# Designing a nanobody against 3-isopropylmalate dehydratase small subunit

Target, from *Acidithiobacillus ferrooxidans*: MEAFTVVEAVVAPLDRPNVDTDAIIPKQFLKTIERKGLGKHLFDAWRYLERDGKQVNNPDFVLNQPAYAGAQILLARENFGCGSSREHAPWALADYGFRAVIAPSFADIFANNCVQNGILLVRLPMDVVDHLFHEVAANPGYRLRIDLPAQEVQTMGDSRYAFPMDAGHKHKLMHGLDDIQLTLQRDNAIRVYEARRRQTAPWLFRD

Starting nanobody, numbered sequentially along the chain: DVQLQASGGGSVQAGGSLRLSCVASQNIFSGNTAGWYRQVPGSQRERVALIGRSYISYAGSVEGRFTISRDNAKNSIYLQMNNLKPEDSAVYYCRAFSFFLYWGQGTQVTVSS

Structure prediction before any mutation:
């Protein structure tokens, strides 16, 4: 998965609290085991309309607006990712092109699934999130800079907002590691240590 | 579907006042960003005022003269326009921001010298 260091991107505003996993990826799309292609089903119930038996874009839905084309940062209200656990939700977000979600709070199970799939969740105070919605509304195409090493969100007006991050989750995201790659990294460090000890203390490794 | 109805436009002399109202058919203003925009023929719509949960902002040209407010019980936002100038003449539109983006129909404001 792609490493996360600094992302500077357009912000798409999803100005609604309690966006649940059914809204993110409807259950009829959960039968696939593949992540590729799920992005076209992201927010399916809101993103598309039916006209004469054909699926068409809903022009009123925020992600179908030209101002937010290519957005990699989703701005949401409280309790994002609530409802049933669905690992397909971060898959759909990532396949669509999102790298981060900014919100005042996230459901715990959704947060764990996002780390495993390279999606950074940025928790900021409600007042800060409301200010960001204001800035995005005032300036369509508004960009933010998310600096994961520094744990800061930087606005176009040079405001800086620190966000908390678990050290283990930060490491996984910064290096693009999944659980298998993290295990291999630790195993390689053990091998390097053992090789150095064989060189400096060969009497410990007698066969 | 959500519908927004803007009203309260009209003709006034410079220095006068008007109050615009925008009524939503559903409760979409509570907890969301909403606002007023205006457009003169041949130009893009410009932001006049925005209201969020804890923030209110104005275009520089109207600050100190215009006041945006919200009444969640009536599903409405308002724009109180004081000390009106001829350059304030435009079609005014209300807008609600949600996961869908909604526009009201315009209401004409004409300010004569």
């Amino acid at each position: 998965m792609e490493a996360f260091t600094v992302v500077e991107a357009v912000v798409a505003p999803l100005d609604r609290p309690n966006v649940d996993t059914d809204a993110i990826i409807p259950k009829q799309f959960l039968k696939t085991i593949e992540r590729k292609g799920l992005g076209k089903h992201l927010f399916d119930a809101w993103r598309y309309l039916e006209r004469d038996g054909k699926q068409v874009n809903n022009p009123d839905f925020v992600l179908n607006q030209p101002a937010y084309a290519g957005a990699q940062i989703l701005l949401a209200r409280e309790n994002f990712g609530c409802g049933s656990s669905r690992e397909h939700a971060p898959w759909a977000l990532a396949d669509y092109g999102f790298r981060a979600v900014i919100a005042p709070s996230f459901a715990d199970i959704f947060a764990n699934n996002c780390v495993q799939n390279g999606i950074l969740l940025v928790r900021l105070p409600m007042d800060v999130v409301d200010h960001l919605f204001h800035e995005v509304a005032a300036n369509p195409g508004y960009r933010l800079r998310i600096d994961l090493p520094a744990q800061e969100v930087q606005t176009m007006g040079d405001s800086r907002y620190a966000f908390p991050m678990d050290a283990g989750h930060k490491h996984k995201l910064m290096h693009g590691l999944d659980d298998i790659q993290l295990t291999l990294q630790r195993d390689n460090a053990i091998r390097v240590y053992e090789a150095r000890r064989r060189q400096t203390a060969p009497w410990l490794f007698r066969d | 579907d959500v519908q927004l109805q803007a009203s309260g436009g009209g003709s006034v002399q410079a220095g006068g006042s008007l109050r615009l109202s925008c009524v939503a058919s559903q409760n979409i203003f509570s907890g969301n960003t909403a606002g007023w925009y205006r457009q003169v023929p041949g130009s893009q719509r410009e932001r006049v005022a925005l209201i969020g949960r804890s923030y209110i902002s104005y275009a520089g040209s109207v600050e100190g003269r215009f006041t945006i407010s919200r009444d969640n019980a009536k599903n409405s936002i308002y724009l109180q326009m004081n000390n009106l100038k001829p350059e304030d003449s435009a079609v005014y539109y209300c807008r609600a921001f949600s996961f869908f983006l909604y526009w009201g129909q315009g209401t004409q404001v004409t300010v004569s010298s």

The structures and binding effects described here, however plausible, are computed rather than measured.

## Phe99 to Met

Problem: The binder's Phe99, in CDR3, rests against the target's Leu14, Arg16, Trp46 and Phe61, and shares a backbone hydrogen bond with Val62. Categorise Phe99 to Met: is it predicted to be affinity-enhancing, affinity-reducing or affinity-neutral?

Solution: Strongly affinity-enhancing, by prediction, so this mutant becomes the parent, the design to beat. Met keeps these contacts except Leu14. Its flexible, nonpolar chain probably fits the site more comfortably than a rigid ring.

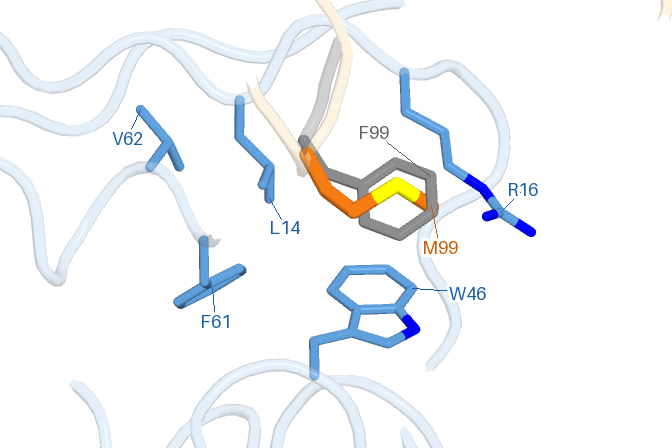
Phe99 to Met, with the old side chain gray, the new one orange, and the target's Leu14, Arg16, Trp46, Phe61 and Val62 blue. The close-ups each come from a single predicted structure, whose polar contacts are dashed; the text goes by what most predictions agree on, which may be fewer bonds.

## Leu50 to Tyr

Problem: The binder's Leu50, in CDR2, lies against the target's helical His134, Ala137 and Ala138. In predicted binding, is Leu50 to Tyr an improvement or a regression over the parent?

Solution: A large regression, and Leu stays. Tyr adds a hydrogen bond to the Ala137 backbone, but the binder's Thr33 loses one to Asp15 and its Arg47 leaves Ala138. The larger ring may push the surfaces out of register.

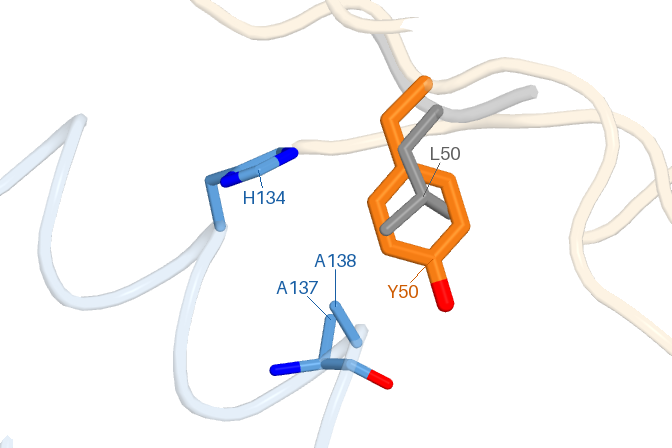
Leu50 to Tyr beside the target's His134, Ala137 and Ala138.

## Ser54 to Tyr and Leu101 to Ile

Problem: The binder's Ser54, in CDR2, hydrogen-bonds to the target's Asp130 through backbone and side chain. Leu101, in CDR3, shares a backbone bond with the target's Asp60 and touches Gln65. Is the mutant combining Ser54 to Tyr and Leu101 to Ile predicted to bind less well than the parent?

Solution: No, it is predicted to bind better, and both edits carry forward. Tyr keeps the backbone bond and spreads over Met126, Asp127 and Asp130, while Ile repeats Leu's contacts. The target's Arg77 exchanges contact with the binder's Arg53 for a hydrogen bond to Thr33. Broader coverage of the helix may help, but neither edit can be credited alone.

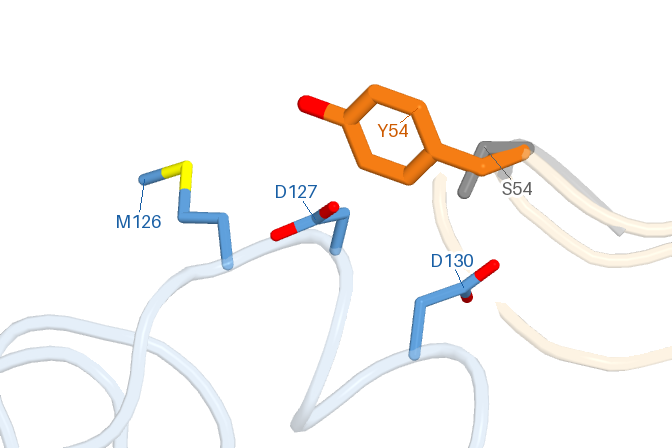
Ser54 to Tyr beside the target's Met126, Asp127 and Asp130.

## Met99 to Phe

Problem: The binder's Met99 nestles against the target's Arg16, Trp46 and Phe61, with a backbone bond to Val62. Is Met99 to Phe expected to enhance affinity, reduce it or leave it unchanged?

Solution: It is expected to reduce affinity, so Met stays. Phe regains Leu14 and keeps the other contacts. Met has now won in both backgrounds, suggesting that fit matters more here than reaching another neighbour.

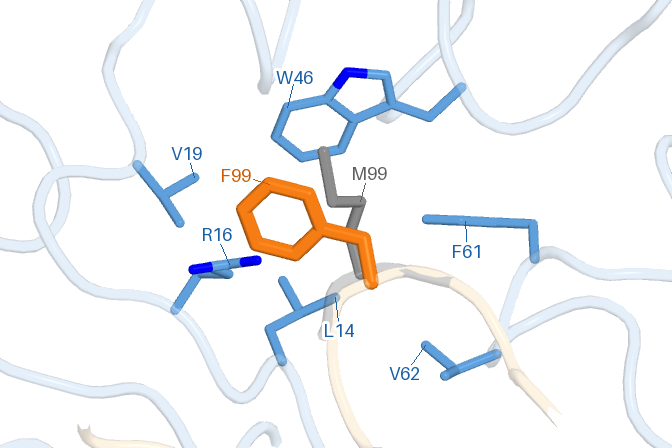
Met99 to Phe among the target's Leu14, Arg16, Val19, Trp46, Phe61 and Val62.

## Ser57 to Leu

Problem: The binder's Ser57, in CDR2, touches and hydrogen-bonds to the target's His134. Does Ser57 to Leu improve on the parent's modelled binding, or regress?

Solution: It regresses sharply and is dropped. Leu cannot make the side-chain hydrogen bond and only grazes His134 and Ala138. Its branched bulk probably finds no suitable pocket.

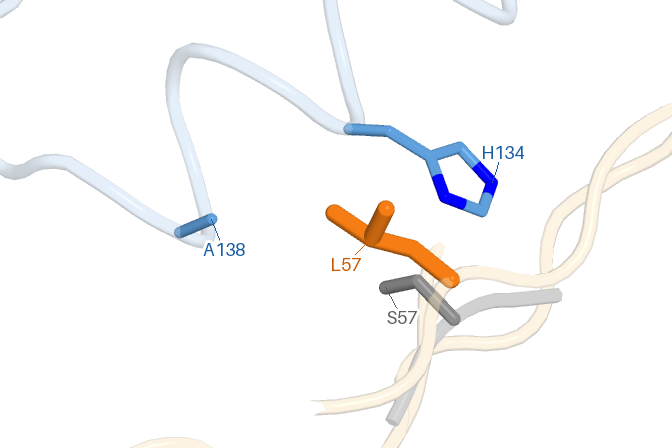
Ser57 to Leu near the target's His134 and Ala138.

## Tyr55 to Gln

Problem: The binder's Tyr55, in CDR2, covers the target's Asp127, Asp130, His131 and His134. Is the Tyr55 to Gln mutant predicted to bind less well than the parent?

Solution: No, about as well, and the parent is retained. Gln hydrogen-bonds to His131 and still touches His134. The polar bond may offset the lost coverage, or the ring may contribute little.

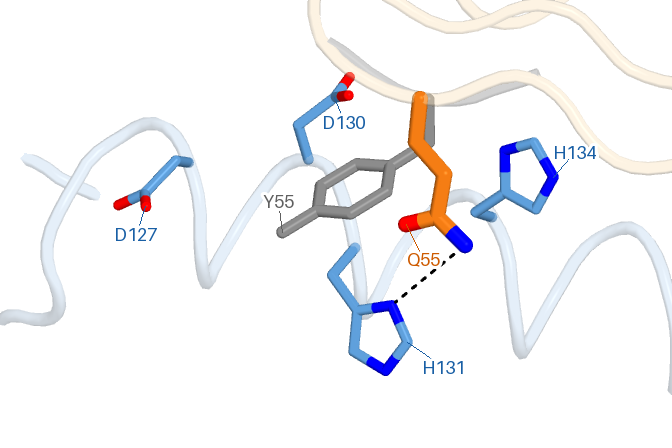
Tyr55 to Gln along the target's Asp127, Asp130, His131 and His134.

## Ser57 to Gly

Problem: The binder's Ser57 still touches and hydrogen-bonds to the target's His134. Categorise the predicted effect of Ser57 to Gly: enhancing, reducing or neutral?

Solution: Affinity-enhancing in the model, making this the new parent. Gly scarcely meets His134, which now hydrogen-bonds to the binder's framework Arg47, while Tyr55 stops leaning on Asp130. Removing the side chain may let the surfaces settle together. This suggests that Leu's problem was its bulk more than the missing bond.

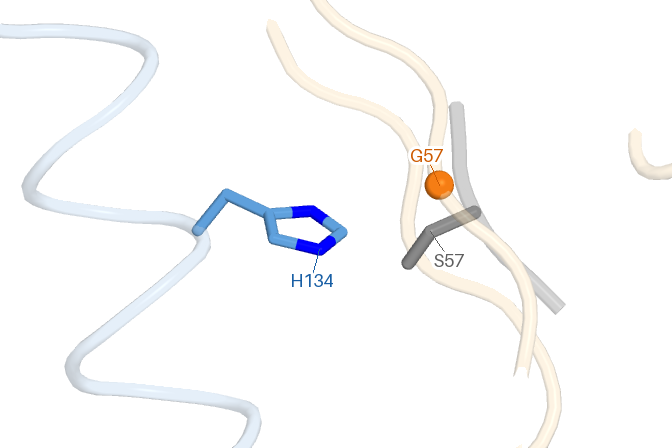
Ser57 to Gly near the target's His134.

## Gly57 to Gln

Problem: The binder's Gly57 only brushes the target's His134. For predicted binding, is Gly57 to Gln an improvement or a regression?

Solution: A regression, so Gly remains. Gln hydrogen-bonds to the target's Glu135, and the binder's Gly52 backbone bonds to His134. However, Arg47 loses its His134 bond, and Tyr55 shifts from His134 towards Asp127 and Asp130. Accommodating a side chain apparently costs more than the new bonds repay.

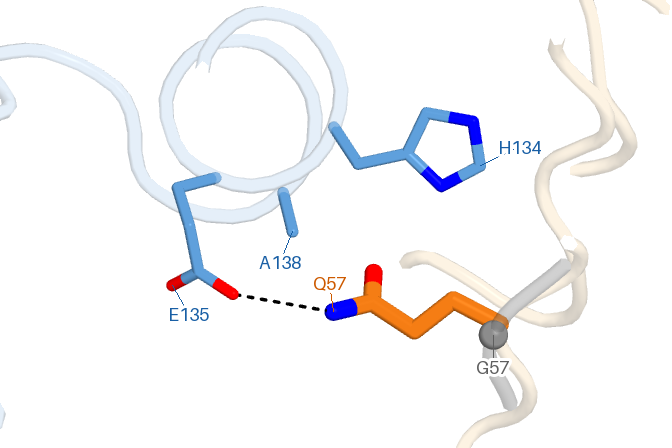
Gly57 to Gln near the target's His134, Glu135 and Ala138.

## Tyr55 to Leu

Problem: The binder's Tyr55 now meets the target's His131 and His134, and its backbone bonds to Asp130. Does Tyr55 to Leu weaken predicted binding relative to the parent?

Solution: No, it holds about level, and Tyr stays. Leu keeps Asp130 and His131 but loses His134, as does the binder's Arg47. In CDR3, Phe100 gains the target's Asn58 and Ile101 gains Tyr68, while Met99 loses Phe61. An aromatic ring seems dispensable at position 55.

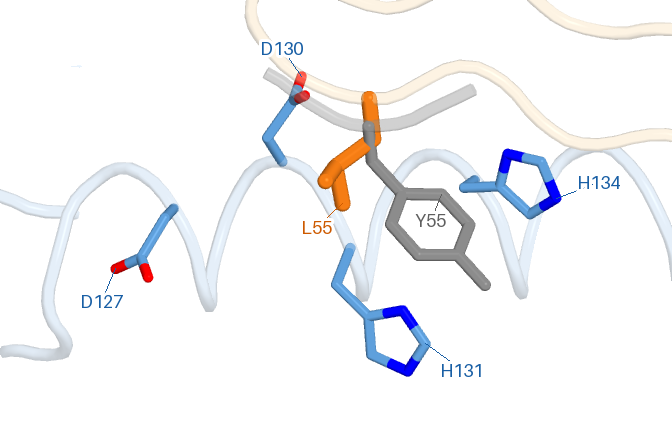
Tyr55 to Leu along the target's Asp127, Asp130, His131 and His134.

## Tyr54 to Leu

Problem: The binder's Tyr54 lies across the target's Met126, Asp127 and Asp130, with a backbone bond to Asp130. Is Tyr54 to Leu predicted to be affinity-enhancing, affinity-reducing or affinity-neutral?

Solution: Affinity-neutral, by prediction, so the parent stands. Leu retains the Asp127 contact and the backbone bond. The ring's wider reach therefore appears unnecessary.

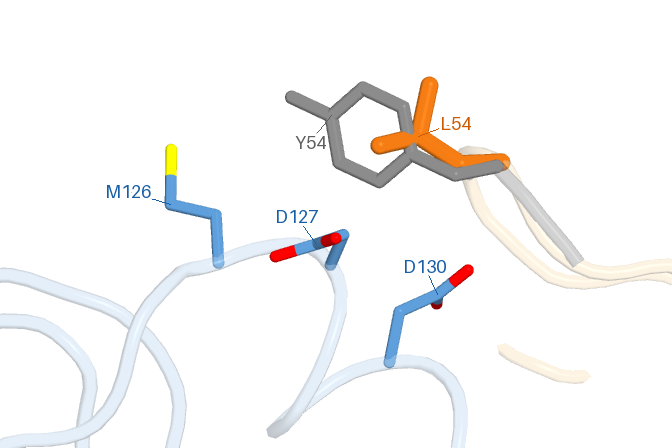
Tyr54 to Leu beside the target's Met126, Asp127 and Asp130.

## Ile101 to Asn

Problem: The binder's Ile101 touches the target's Gln65 and pairs its backbone with Asp60. In modelled binding, is Ile101 to Asn an improvement or a regression?

Solution: Neither; it performs on par, and Ile is kept. Asn preserves the backbone pairing and hydrogen-bonds to Gln65, while the binder's Tyr37 and Arg47 lose their bonds to Ala137 and His134. Gln65 seems to accept a polar or nonpolar partner.

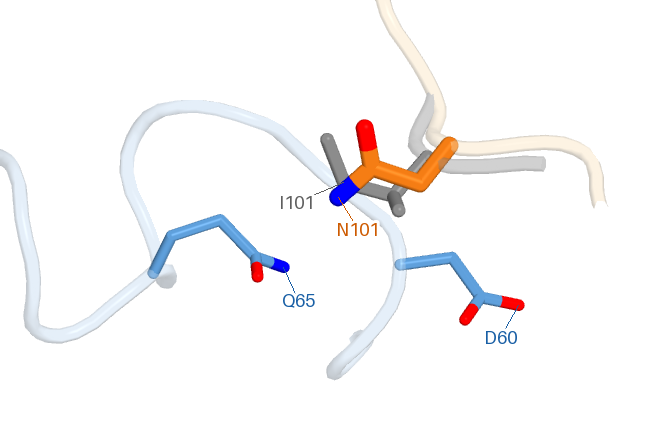
Ile101 to Asn beside the target's Asp60 and Gln65.

## Asn32 to Ser

Problem: The binder's Asn32, in CDR1, makes only glancing contact with the target's Asp15 and Arg77. Is the Asn32 to Ser mutant expected to bind less well than the parent?

Solution: No, just about as well, and Asn remains. Ser settles against Asp15, and position 32 looks peripheral. The binder's Arg47 again loses its His134 bond without an evident penalty, so that bond alone is unlikely to explain the preference for Gly57.

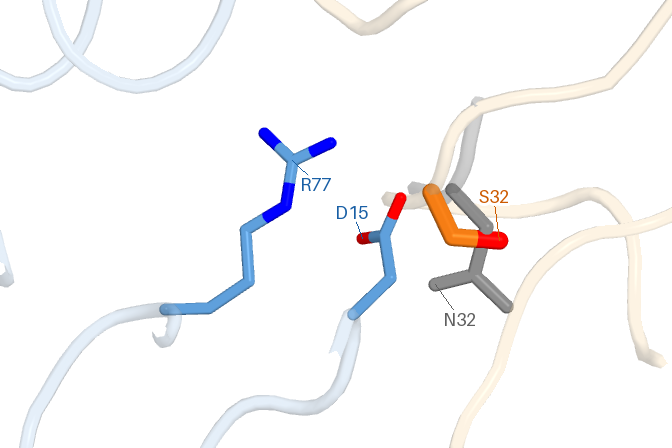
Asn32 to Ser near the target's Asp15 and Arg77.

## Tyr54 to Lys and Phe100 to Trp

Problem: The binder's Tyr54 covers the target's Met126, Asp127 and Asp130, bonding to Asp130 through its backbone. Phe100, in CDR3, sits against the target's Trp46, Asp60 and Phe61. Categorise Tyr54 to Lys with Phe100 to Trp: enhancing, reducing or neutral for predicted affinity?

Solution: Strongly reducing, so neither edit is kept. Lys forms a salt bridge with Asp127 but gives up Tyr's other contacts, including the backbone bond. Trp keeps Phe's neighbours. The binder's Arg53 gains contact with Asp130, and Thr33 touches Ala137 but loses its hydrogen bonds to Asp15 and Arg77. Either the charge or the larger ring could shift the binder; this mutant cannot separate them.

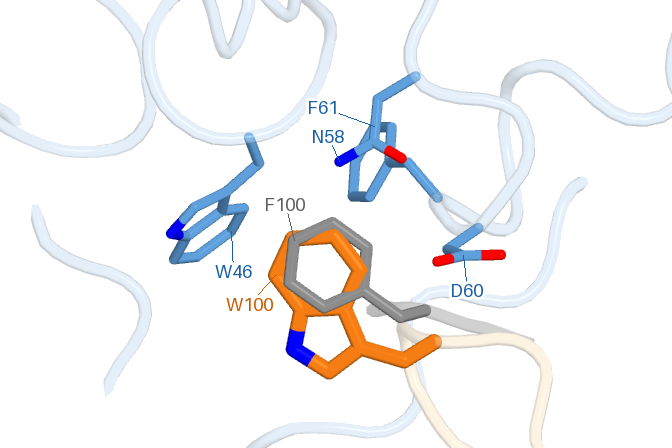
Phe100 to Trp among the target's Trp46, Asn58, Asp60 and Phe61.

## Gly57 to Asp

Problem: The binder's Gly57 has only faint contact with the target's His134. Is Gly57 to Asp a predicted improvement or regression over the parent?

Solution: A regression, and Gly stays. Asp also hardly reaches His134. As with Gln, the binder's Gly52 gains a His134 bond, Arg47 loses one, and Tyr55 leans on Asp130. Again a side chain seems to disturb the fit, here adding a charge with no partner.

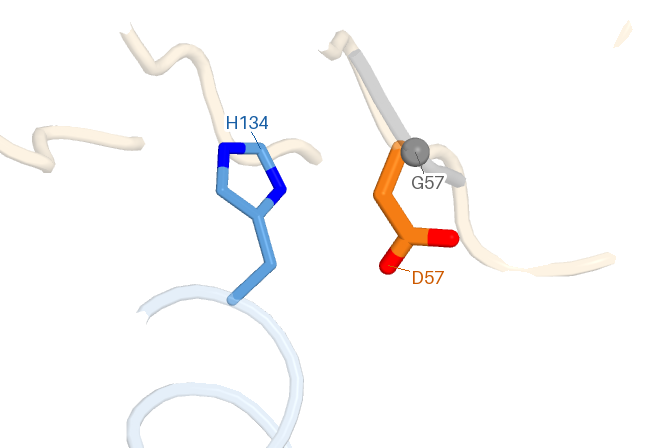
Gly57 to Asp near the target's His134.

## Tyr55 to Met

Problem: The binder's Tyr55 rests on the target's His131 and His134, with its backbone bonded to Asp130. Is the Tyr55 to Met mutant predicted to bind less well than the parent?

Solution: No, about equally well, and the parent is unchanged. Met preserves these contacts, while the binder's Ile101 gains Tyr68 and Met99 loses Phe61. Together with Gln and Leu, this suggests a tolerant position.

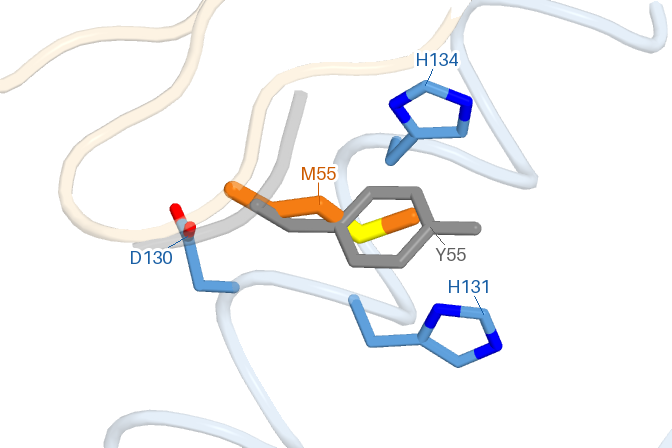
Tyr55 to Met along the target's Asp130, His131 and His134.

## What this target wants from a binder

The best design carries Ser54 to Tyr, Ser57 to Gly, Phe99 to Met and Leu101 to Ile. It is predicted to bind far better than the start, with a confidently modelled interface.

Final sequence: DVQLQASGGGSVQAGGSLRLSCVASQNIFSGNTAGWYRQVPGSQRERVALIGRYYIGYAGSVEGRFTISRDNAKNSIYLQMNNLKPEDSAVYYCRAFSMFIYWGQGTQVTVSS

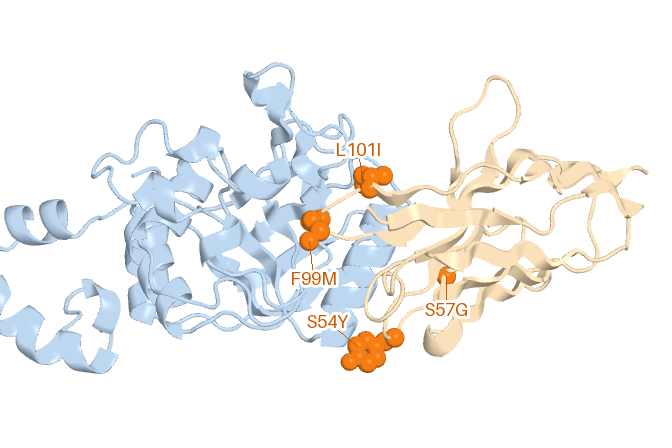
The final complex, with the target pale blue, the binder pale orange, and side chains that differ from the start as orange spheres.

Against the target's Arg16, Trp46 and Phe61, the predictions favor flexible Met over Phe at binder position 99, with Phe100 alongside. The backbones of binder residues 99 and 101 pair with the target's Val62 and Asp60.

Along the target's helix, they favor compact, nonpolar Leu at binder position 50 and Gly at 57, both near His134. The binder's residues 53 to 55 hold Asp130 through their backbones. Its Arg53 forms a salt bridge with Glu78, and Thr33 hydrogen-bonds to Asp15 and Arg77, though neither residue is varied here.

There is latitude elsewhere in the binder: Tyr or Leu at 54; Tyr, Gln, Leu or Met at 55; Ile or Asn at 101; and Asn or Ser at 32. The predictions disfavor Tyr at 50, Leu, Gln or Asp at 57, and Lys54 combined with Trp100. Overall, they favor a comfortable fit over an extra hydrogen bond or salt bridge that unsettles neighbouring contacts.